# Designing a minibinder against a GIY-YIG nuclease family protein

The target was a GIY-YIG nuclease family protein from Alphaproteobacteria, or possibly one domain of it: MTRLGRRLLHDPQTEPVPAWLCRLFQGLHGTWLGRDGTEDMPSCKGAYLLALHLDIPIVTKLRQEERLLSPGWYLYAGSARGGGGIAARVKRHMRSDKPIHWHIDRLTTRFPVVAAFAVPRGSECDLVGGLLETGRYQIAVKGFGSSDCRRCEAHLLRALATDEKSA

The starting binder was an 87-residue minibinder: SEEEYEEIARHLKPPEELEELAREAGLPAEVAYYILDAAAEVLPEASEEERERVKRRVRYYLRRAGVSKEHAERFLEILMRKAEQVQ

The two are predicted to dock like this:
């Protein structure tokens, strides 16, 4: 049975955080949480990662081009510079009922954030660079979420190999 | 047998009318087939409650893919009709 077949029969929000994702976040220096809440997310400024799974292919529009995103796992790196800090920003990303303001909103309004990771005073560009250096992630869409960034090609990465034993 | 499996799979494939509807809806055929193949995989053995859940979930994915309400309902009508004919 395909993953989408299972999703059509069962509520995807009840699935546990995958083991590979837990290992990734535990290996990073910072605070992470699964789908169930944001109680320990820091309120200071810094960087964060969001993990999402796209259950179907979707078309997203970036400037003049339409891009097809294949099903799979995606990581988005962002920054929180506002008064509510990382906690407020991640809490907003956990909501699906919101207007589209950022590129990432096109994804988080369609698919739930499965897990989030916070780095107080961190750099979203450092997170992207670190993930790319592992060789396990690639740029999903050039320019996505990086319009104000001069260092990163994109802030949305696609996981290349996550086929592990189910937990 | 493999011949029986291929016969069943052939009956579950989307008809030409679904391809035309996808074009009319502005939905790439690949996206349409991805959703409908998954639905066809699970519908034959679905209970009445599961069947309704599949319909709600397919509608959800089609709408999130940008398909209008009217087109989404036509997709569902064709899908459910084909699923019944496989029996």
């Amino acid at each position: 049975m395909t993953r989408l077949g299972r999703r059509l029969l069962h509520d995807p929000q009840t699935e546990p955080v995958p083991a590979w994702l837990c290992r990734l976040f535990q290996g990073l220096h910072g605070t992470w949480l699964g789908r169930d809440g944001t109680e320990d997310m820091p309120s200071c400024k810094g960087a964060y990662l969001l993990a999402l799974h796209l259950d179907i292919p979707i078309v997203t529009k970036l400037r003049q081009e339409e891009r097809l995103l294949s099903p799979g796992w995606y990581l988005y790196a962002g920054s929180a510079r506002g008064g509510g800090g990382i906690a407020a920003r991640v809490k907003r990303h956990m909501r699906s009922d919101k207007p589209i303001h950022w590129h990432i909103d096109r994804l988080t309004t369609r698919f739930p954030v499965v897990a989030a990771f916070a780095v107080p005073r961190g750099s979203e560009c450092d997170l992207v660079g670190g993930l790319l250096e592992t060789g396990r992630y690639q740029i999903a869409v050039k320019g996505f979420g990086s319009s104000d960034c001069r260092r990163c090609e994109a802030h949305l990465l696609r996981a290349l190999a996550t086929d592990e034993k189910s937990a | 047998s493999e011949e029986e499996y291929e016969e069943i799979a052939r009956h579950l494939k989307p008809p030409e009318e679904l391809e035309e509807l996808a074009r009319e809806a502005g939905l790439p055929a690949e996206v349409a087939y991805y959703i409908l193949d998954a639905a066809a995989e699970v519908l034959p053995e679905a209970s009445e409650e599961e069947r309704e859940r599949v319909k709600r979930r397919v509608r959800y994915y089609l709408r999130r893919a940008g398909v209008s309400k009217e087109h989404a309902e036509r997709f569902l009508e064709i899908l459910m009709r084909k699923a019944e004919q496989v029996q």

The site combined the target's N-terminal segment, Met1 to Pro12, which includes a short helix, with the stretch from Asp55 to Val59, Pro71, and the region around Arg110. The binder faced it mainly with helices 3 and 4. All structures and binding effects described here were computed, and none was measured. Each candidate was made from the best design so far, called the baseline, and compared with it.

1. The replacement p.Arg57Trp was predicted to bind far worse. In binder helix 4, Arg57 had lain against the target's Leu8 and Pro12. With tryptophan, the calculation found no reliable binding arrangement, so its contacts could not be read. A broad, rigid ring may have been hard to fit where a flexible chain had been.

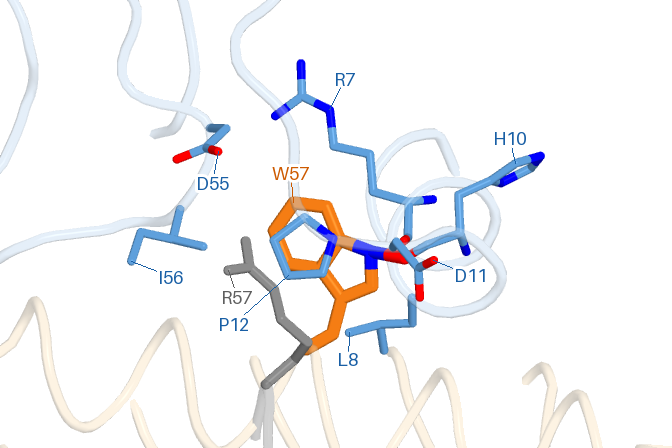
Close-up of p.Arg57Trp near target Leu8 and Pro12, with the old side chain gray, the new one orange and target residues blue. Only one of the repeated predictions is pictured each time, with dashes for its possible hydrogen bonds; some don't hold up in repeat predictions, and the text doesn't count them.

2. With p.Glu41Pro, the design ranked lower. Glu41, in helix 3, had touched the target's Met1 and hydrogen-bonded to Thr2, including its backbone. The variant's placement was uncertain. Proline cannot make those side-chain bonds and tends to disrupt helices, and either effect could have contributed.

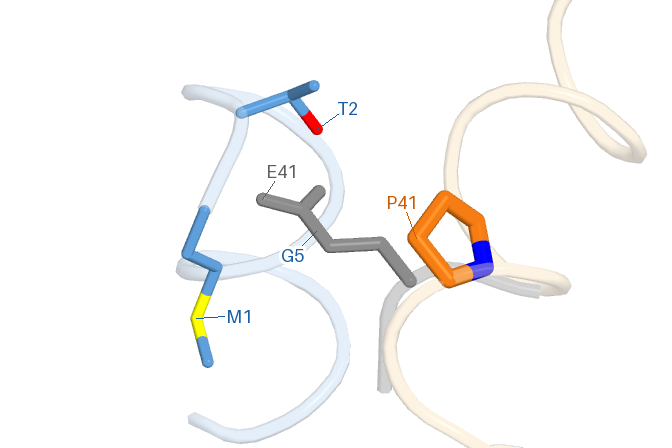
The p.Glu41Pro replacement beside target Met1, Thr2 and Gly5.

3. The pair p.Tyr34Asn/p.Val58Ile was strongly disfavored by the calculation. Tyr34, in helix 3, had spread across the target's Leu4, Ile56, Pro57 and Pro71, while Val58, in helix 4, had met Leu8. No dependable complex emerged. Losing an aromatic ring from a hydrophobic patch was a plausible cause, but this candidate could not separate the two replacements.

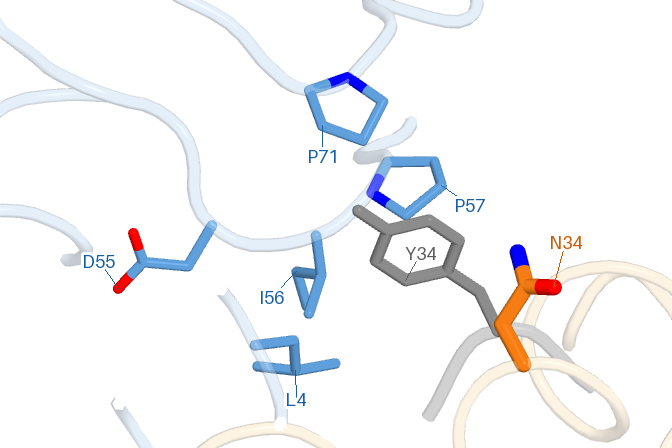
The p.Tyr34Asn replacement, overlaid on the earlier design's pose, with target Leu4, Ile56, Pro57 and Pro71.

4. The candidate carrying p.Ala38Asn was expected to be a much weaker binder, and it could not be placed with confidence. The methyl group of Ala38, in helix 3, had rested on the target's Leu4. A larger, polar amide probably suited that close, nonpolar contact poorly.

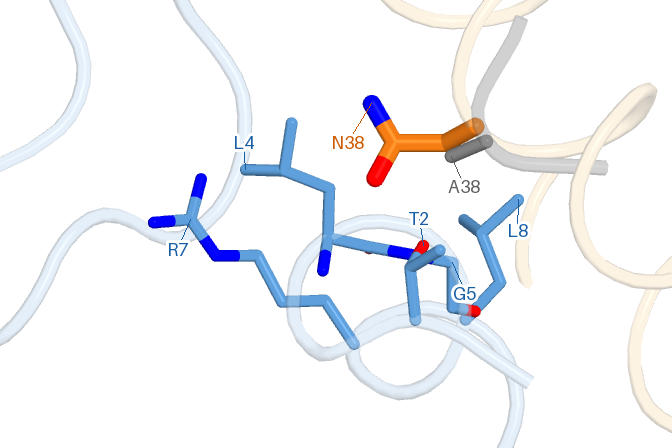
The p.Ala38Asn replacement near target Thr2, Leu4 and Gly5.

5. The replacement p.Arg57Asn was predicted to strengthen binding. Asn57 kept arginine's packing against the target's Leu8 and Pro12 and added hydrogen bonds to the backbone of Arg7, Leu8 and His10. Backbone groups at the end of a helix often lack partners, and a short amide seemed well placed to supply them. Elsewhere, binder Arg56 gained a salt bridge with Asp11, Val54 reached Leu9 and Glu41 bonded to the Met1 backbone, although Arg64 lost a backbone hydrogen bond with Arg110. This became the baseline.

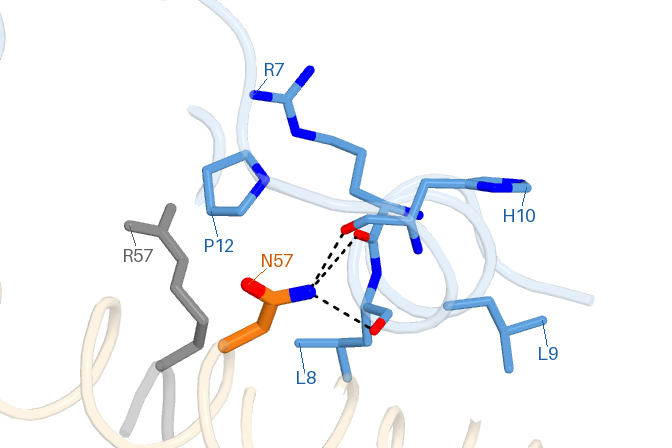
The p.Arg57Asn replacement with target Arg7, Leu8, His10 and Pro12.

6. Next came p.Tyr60Phe, which ranked higher. Tyr60, in helix 4, had made no consistent contact with the target, whereas Phe60 lay against its Pro12. Binder Arg64 also picked up contact with Ile56. Aromatic rings pack well against proline, and removing the hydroxyl may have let this ring settle there. Phe60 joined Asn57 in the baseline.

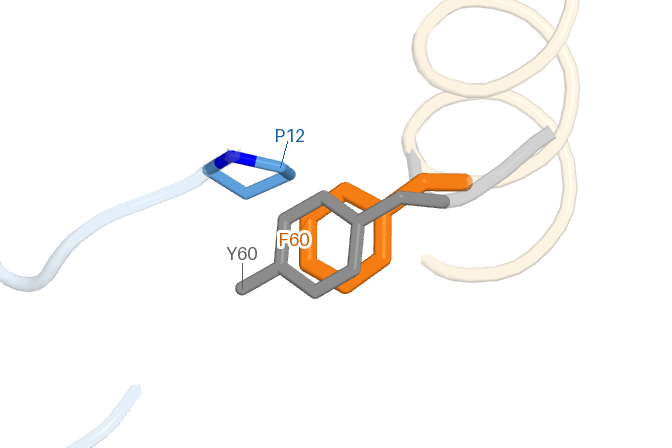
The p.Tyr60Phe replacement beside target Pro12.

7. Binding was predicted to be far worse with p.Ile35His. Ile35, in helix 3, had made a hydrophobic contact with the target's Ile56, and the histidine variant had no trustworthy pose. A flat, polar ring was probably a poor substitute for a branched hydrocarbon against this surface.

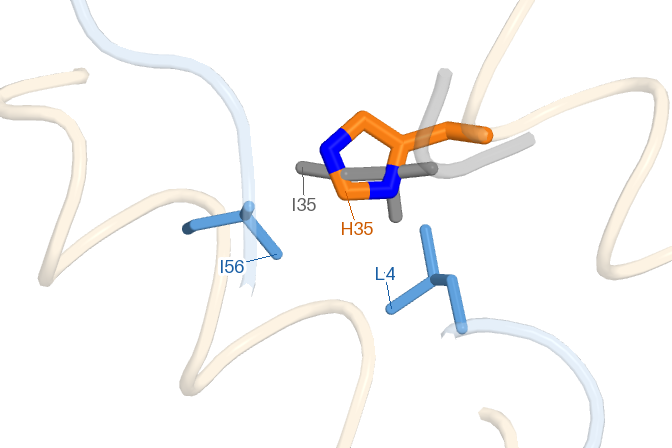
The p.Ile35His replacement near target Leu4 and Ile56.

8. The calculation favored p.Pro15Ser. This position lay in a binder loop, and neither proline nor serine made lasting contact with the target, so the contacts did not explain the result. Ser15 was carried forward.

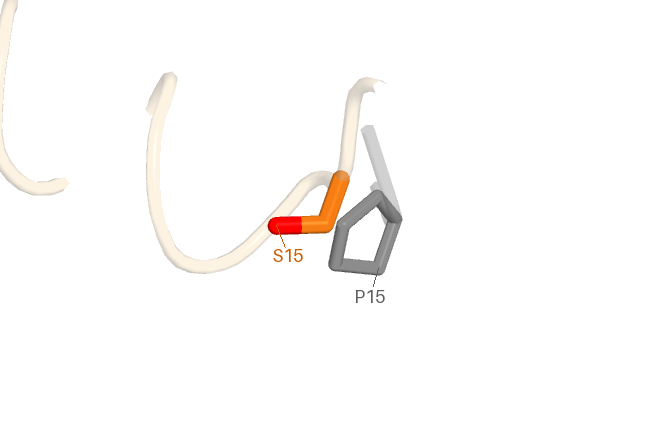
The p.Pro15Ser replacement, with no target residue close enough to draw.

9. The replacement p.Tyr34Asp ranked far lower and left the binding arrangement unresolved. It exchanged the ring that had covered the target's Leu4, Ile56, Pro57 and Pro71 for a short, charged group, which is costly to bury. Here position 34 changed alone, supporting the inference from candidate 3 that this patch needed a large, mostly nonpolar partner.

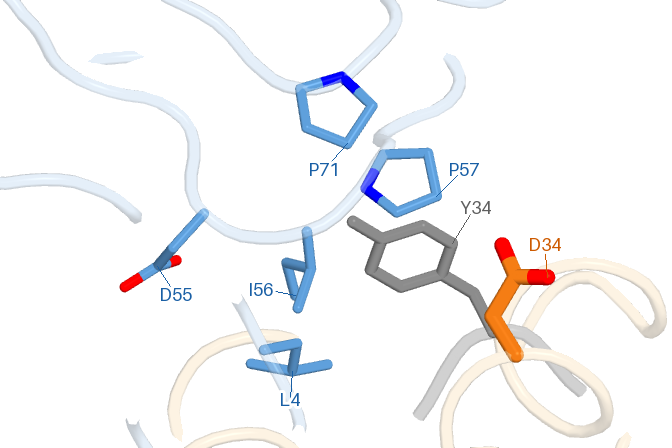
The p.Tyr34Asp replacement, overlaid on the earlier design's pose, with target Leu4, Ile56, Pro57 and Pro71.

10. With p.Arg64Trp, the design was expected to be a weaker binder. By this stage Arg64, in helix 4, formed a salt bridge with the target's Asp55, packed against Ile56, Arg110 and Phe111, and hydrogen-bonded to the Arg110 backbone. Tryptophan preserved the contacts with Arg110 and Phe111 and added Thr109, but lost Asp55 and Ile56. Its broad surface apparently did not make up for the missing charge pair.

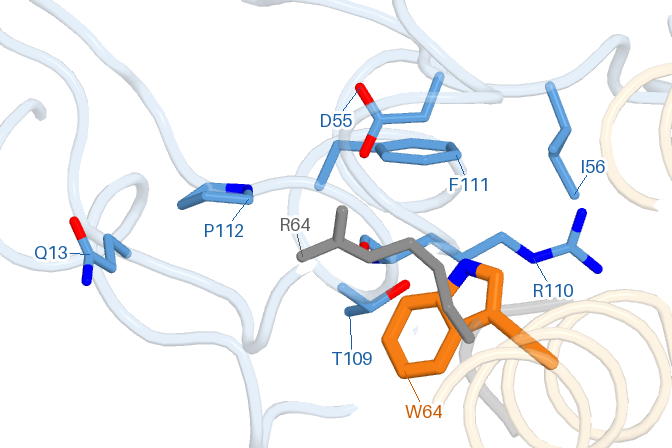
The p.Arg64Trp replacement with target Asp55, Ile56, Thr109, Arg110 and Phe111.

11. Together, p.Ala39Gly/p.Tyr61Phe were predicted to weaken binding. Position 39, in helix 3, only grazed the target's Leu8 with either residue. In helix 4, Phe61 retained tyrosine's packing on Leu4, Leu8, Asp55 and Ile56 and added Arg7 and Pro12, but without the hydroxyl it lost hydrogen bonds to Arg7 and Asp55. The salt bridge from binder Arg56 to Asp11 also disappeared. Those polar losses may have mattered, as may glycine's tendency to loosen a helix, and neither replacement was tried alone.

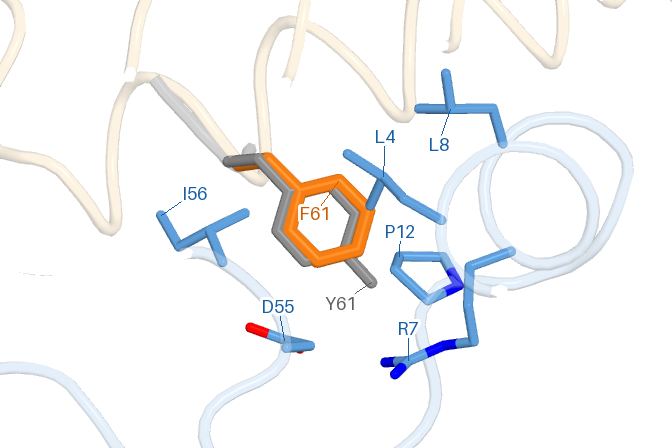
The p.Tyr61Phe replacement among target Leu4, Arg7, Leu8, Asp55 and Ile56.

12. The combination p.Glu16Arg/p.Val58Leu was predicted to bind better. Position 16, in helix 2, had no steady target contact before or after. Leu58 only brushed the target's Leu8, where valine had packed against it, while binder Tyr61 gained packing against Arg7. Leucine generally suits a helix better than valine does, but the contacts offered no clear explanation, and neither replacement could take the credit. Both entered the baseline.

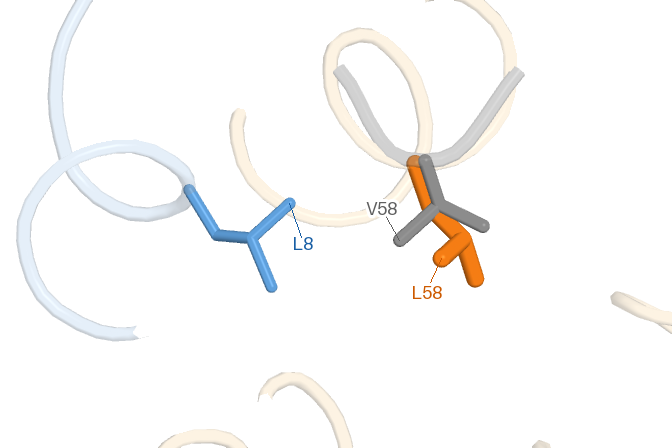
The p.Val58Leu replacement beside target Leu8.

13. The replacement p.Arg64Phe was heavily disfavored by the calculation. Phenylalanine still touched the target's Arg110 and Phe111, but gave up the Asp55 salt bridge, the Ile56 contact and the hydrogen bond to the Arg110 backbone. Binder Asn57 and Phe60 both lost Pro12, although Leu58 gained packing on Leu8 and Tyr61 bonded to Asp55. Unlike tryptophan, this side chain had no hydrogen-bond donor, which may partly explain the larger predicted penalty.

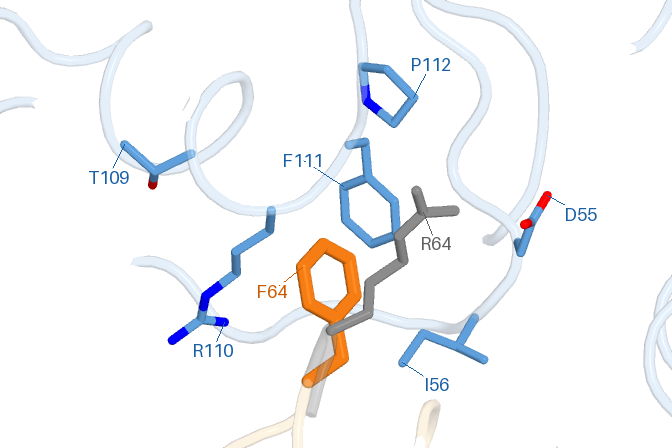
The p.Arg64Phe replacement with target Asp55, Ile56, Arg110 and Phe111.

14. With p.Arg81Lys, predicted binding was essentially unchanged. Neither side chain at this helix 5 position engaged the target consistently, and the swap preserved the positive charge. The baseline kept Arg81.

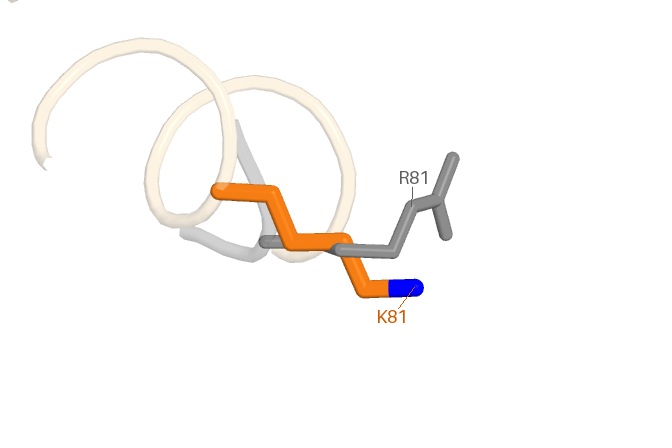
The p.Arg81Lys replacement, with no target residue near enough to show.

15. Restoring two starting residues, p.Asn57Arg/p.Leu58Val, ranked much lower. Arg57 touched only the target's Leu8, losing Pro12 and asparagine's backbone hydrogen bonds. Val58 regained packing on Leu8, and binder Tyr61 bonded to Asp55, but Tyr61 lost its packing on Arg7 and Phe60 lost Pro12. The hold on the end of the target's helix appeared to have loosened, though this pair alone could not show which replacement was responsible.

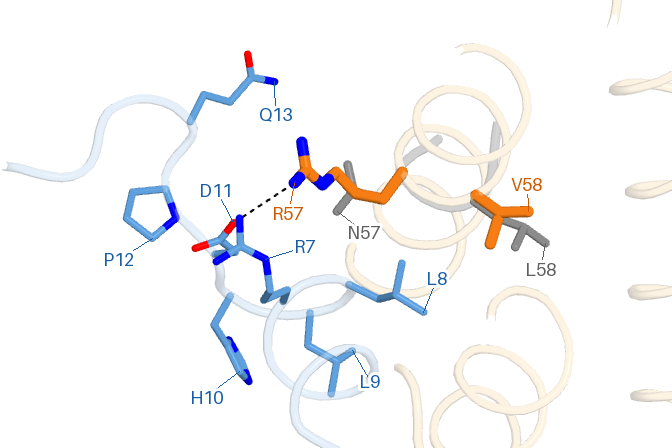
The p.Asn57Arg/p.Leu58Val replacements near target Arg7, Leu8, His10 and Pro12.

16. On its own, p.Asn57Arg was predicted to weaken binding greatly. Arginine packed against the target's Leu8 and Pro12 and bonded to the Arg7 backbone, but the bonds to Leu8 and His10 were gone. Binder Leu58 gained packing on Leu8, while Val54 lost Leu9, Arg56 lost Asp11 and Phe60 lost Pro12. Reversing position 57 was thus enough for a large drop. Asparagine's compact shape probably both matched the target backbone and let neighboring side chains approach.

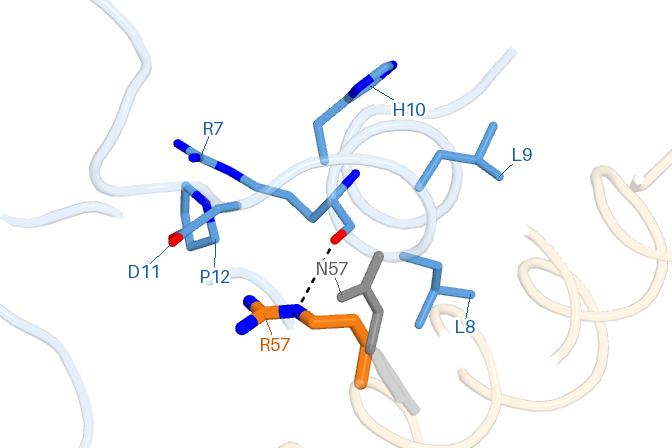
The p.Asn57Arg replacement with target Arg7, Leu8, His10, Asp11 and Pro12.

17. The candidate with p.Arg64Gln was expected to bind more weakly. Glutamine kept the packing on the target's Arg110 and Phe111 and hydrogen-bonded with Arg110, but lost Ile56 and the Asp55 salt bridge. Binder Tyr61 gained a hydrogen bond to Asp55. Neutral hydrogen bonds apparently could not stand in for arginine's reach and charge.

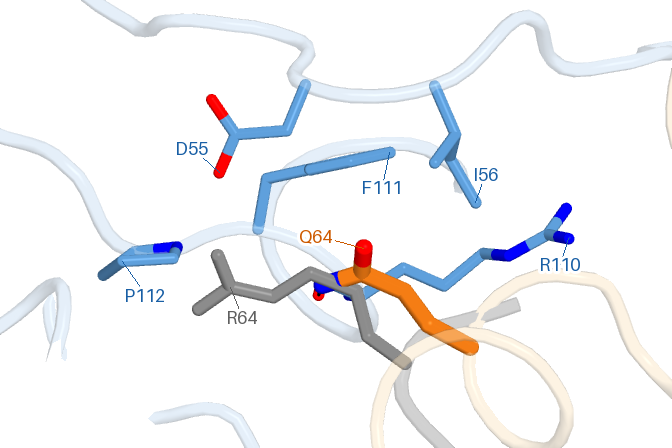
The p.Arg64Gln replacement near target Asp55, Ile56, Arg110 and Phe111.

18. The pair p.Ala38Glu/p.Arg64Met was predicted to bind far worse. Glu38 kept contact with the target's Leu4 and both touched and hydrogen-bonded to Thr2, while binder Glu41 lost its own hold on Thr2, suggesting competition between the glutamates. Met64 preserved packing on Ile56, Arg110 and Phe111 and bonded to Arg110 through its own backbone, but lacked the salt bridge to Asp55, which instead gained a hydrogen bond from Tyr61. Both replacements echoed earlier unfavorable changes, and their shares could not be separated.

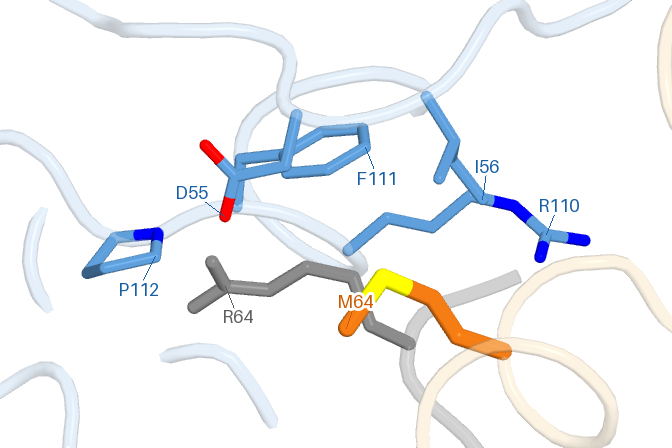
The p.Arg64Met replacement with target Asp55, Ile56, Arg110 and Phe111.

The best design overall was candidate 12, carrying p.Pro15Ser/p.Glu16Arg/p.Arg57Asn/p.Val58Leu/p.Tyr60Phe. It ranked far higher than the starting binder, and its interface was predicted with confidence.

Its sequence was: SEEEYEEIARHLKPSRELEELAREAGLPAEVAYYILDAAAEVLPEASEEERERVKRNLRFYLRRAGVSKEHAERFLEILMRKAEQVQ

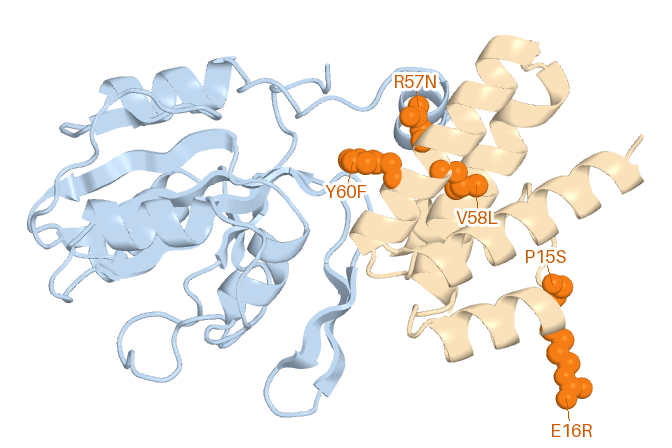
The whole final complex, with the target pale blue, the binder pale orange and side chains differing from the start as orange spheres.

For this target, the predictions favored a hydrophobic center with well-placed polar contacts around it. On binder helix 3, that meant a large aromatic residue at 34 over the target's Leu4, Ile56, Pro57 and Pro71, a branched hydrophobic residue at 35 against Ile56, and a small one at 38 against Leu4. Glu41 held the target's Thr2 at the edge.

On helix 4, the predictions favored a short amide at 57 to bond with the backbone of the target's Arg7, Leu8 and His10, phenylalanine at 60 against Pro12, and arginine at 64 to pair with Asp55 while lying along Ile56, Arg110 and Phe111. Binder Tyr61 spanned Leu4, Leu8 and Ile56, and Arg56 paired with Asp11, though neither was tested alone. Ser15 and the Arg16/Leu58 pair were favored for reasons the contacts left unclear.

The changes to avoid, according to the calculation, were small polar residues at 34, histidine at 35, larger polar residues at 38, proline at 41, long or bulky side chains at 57, and loss of the positive charge at 64.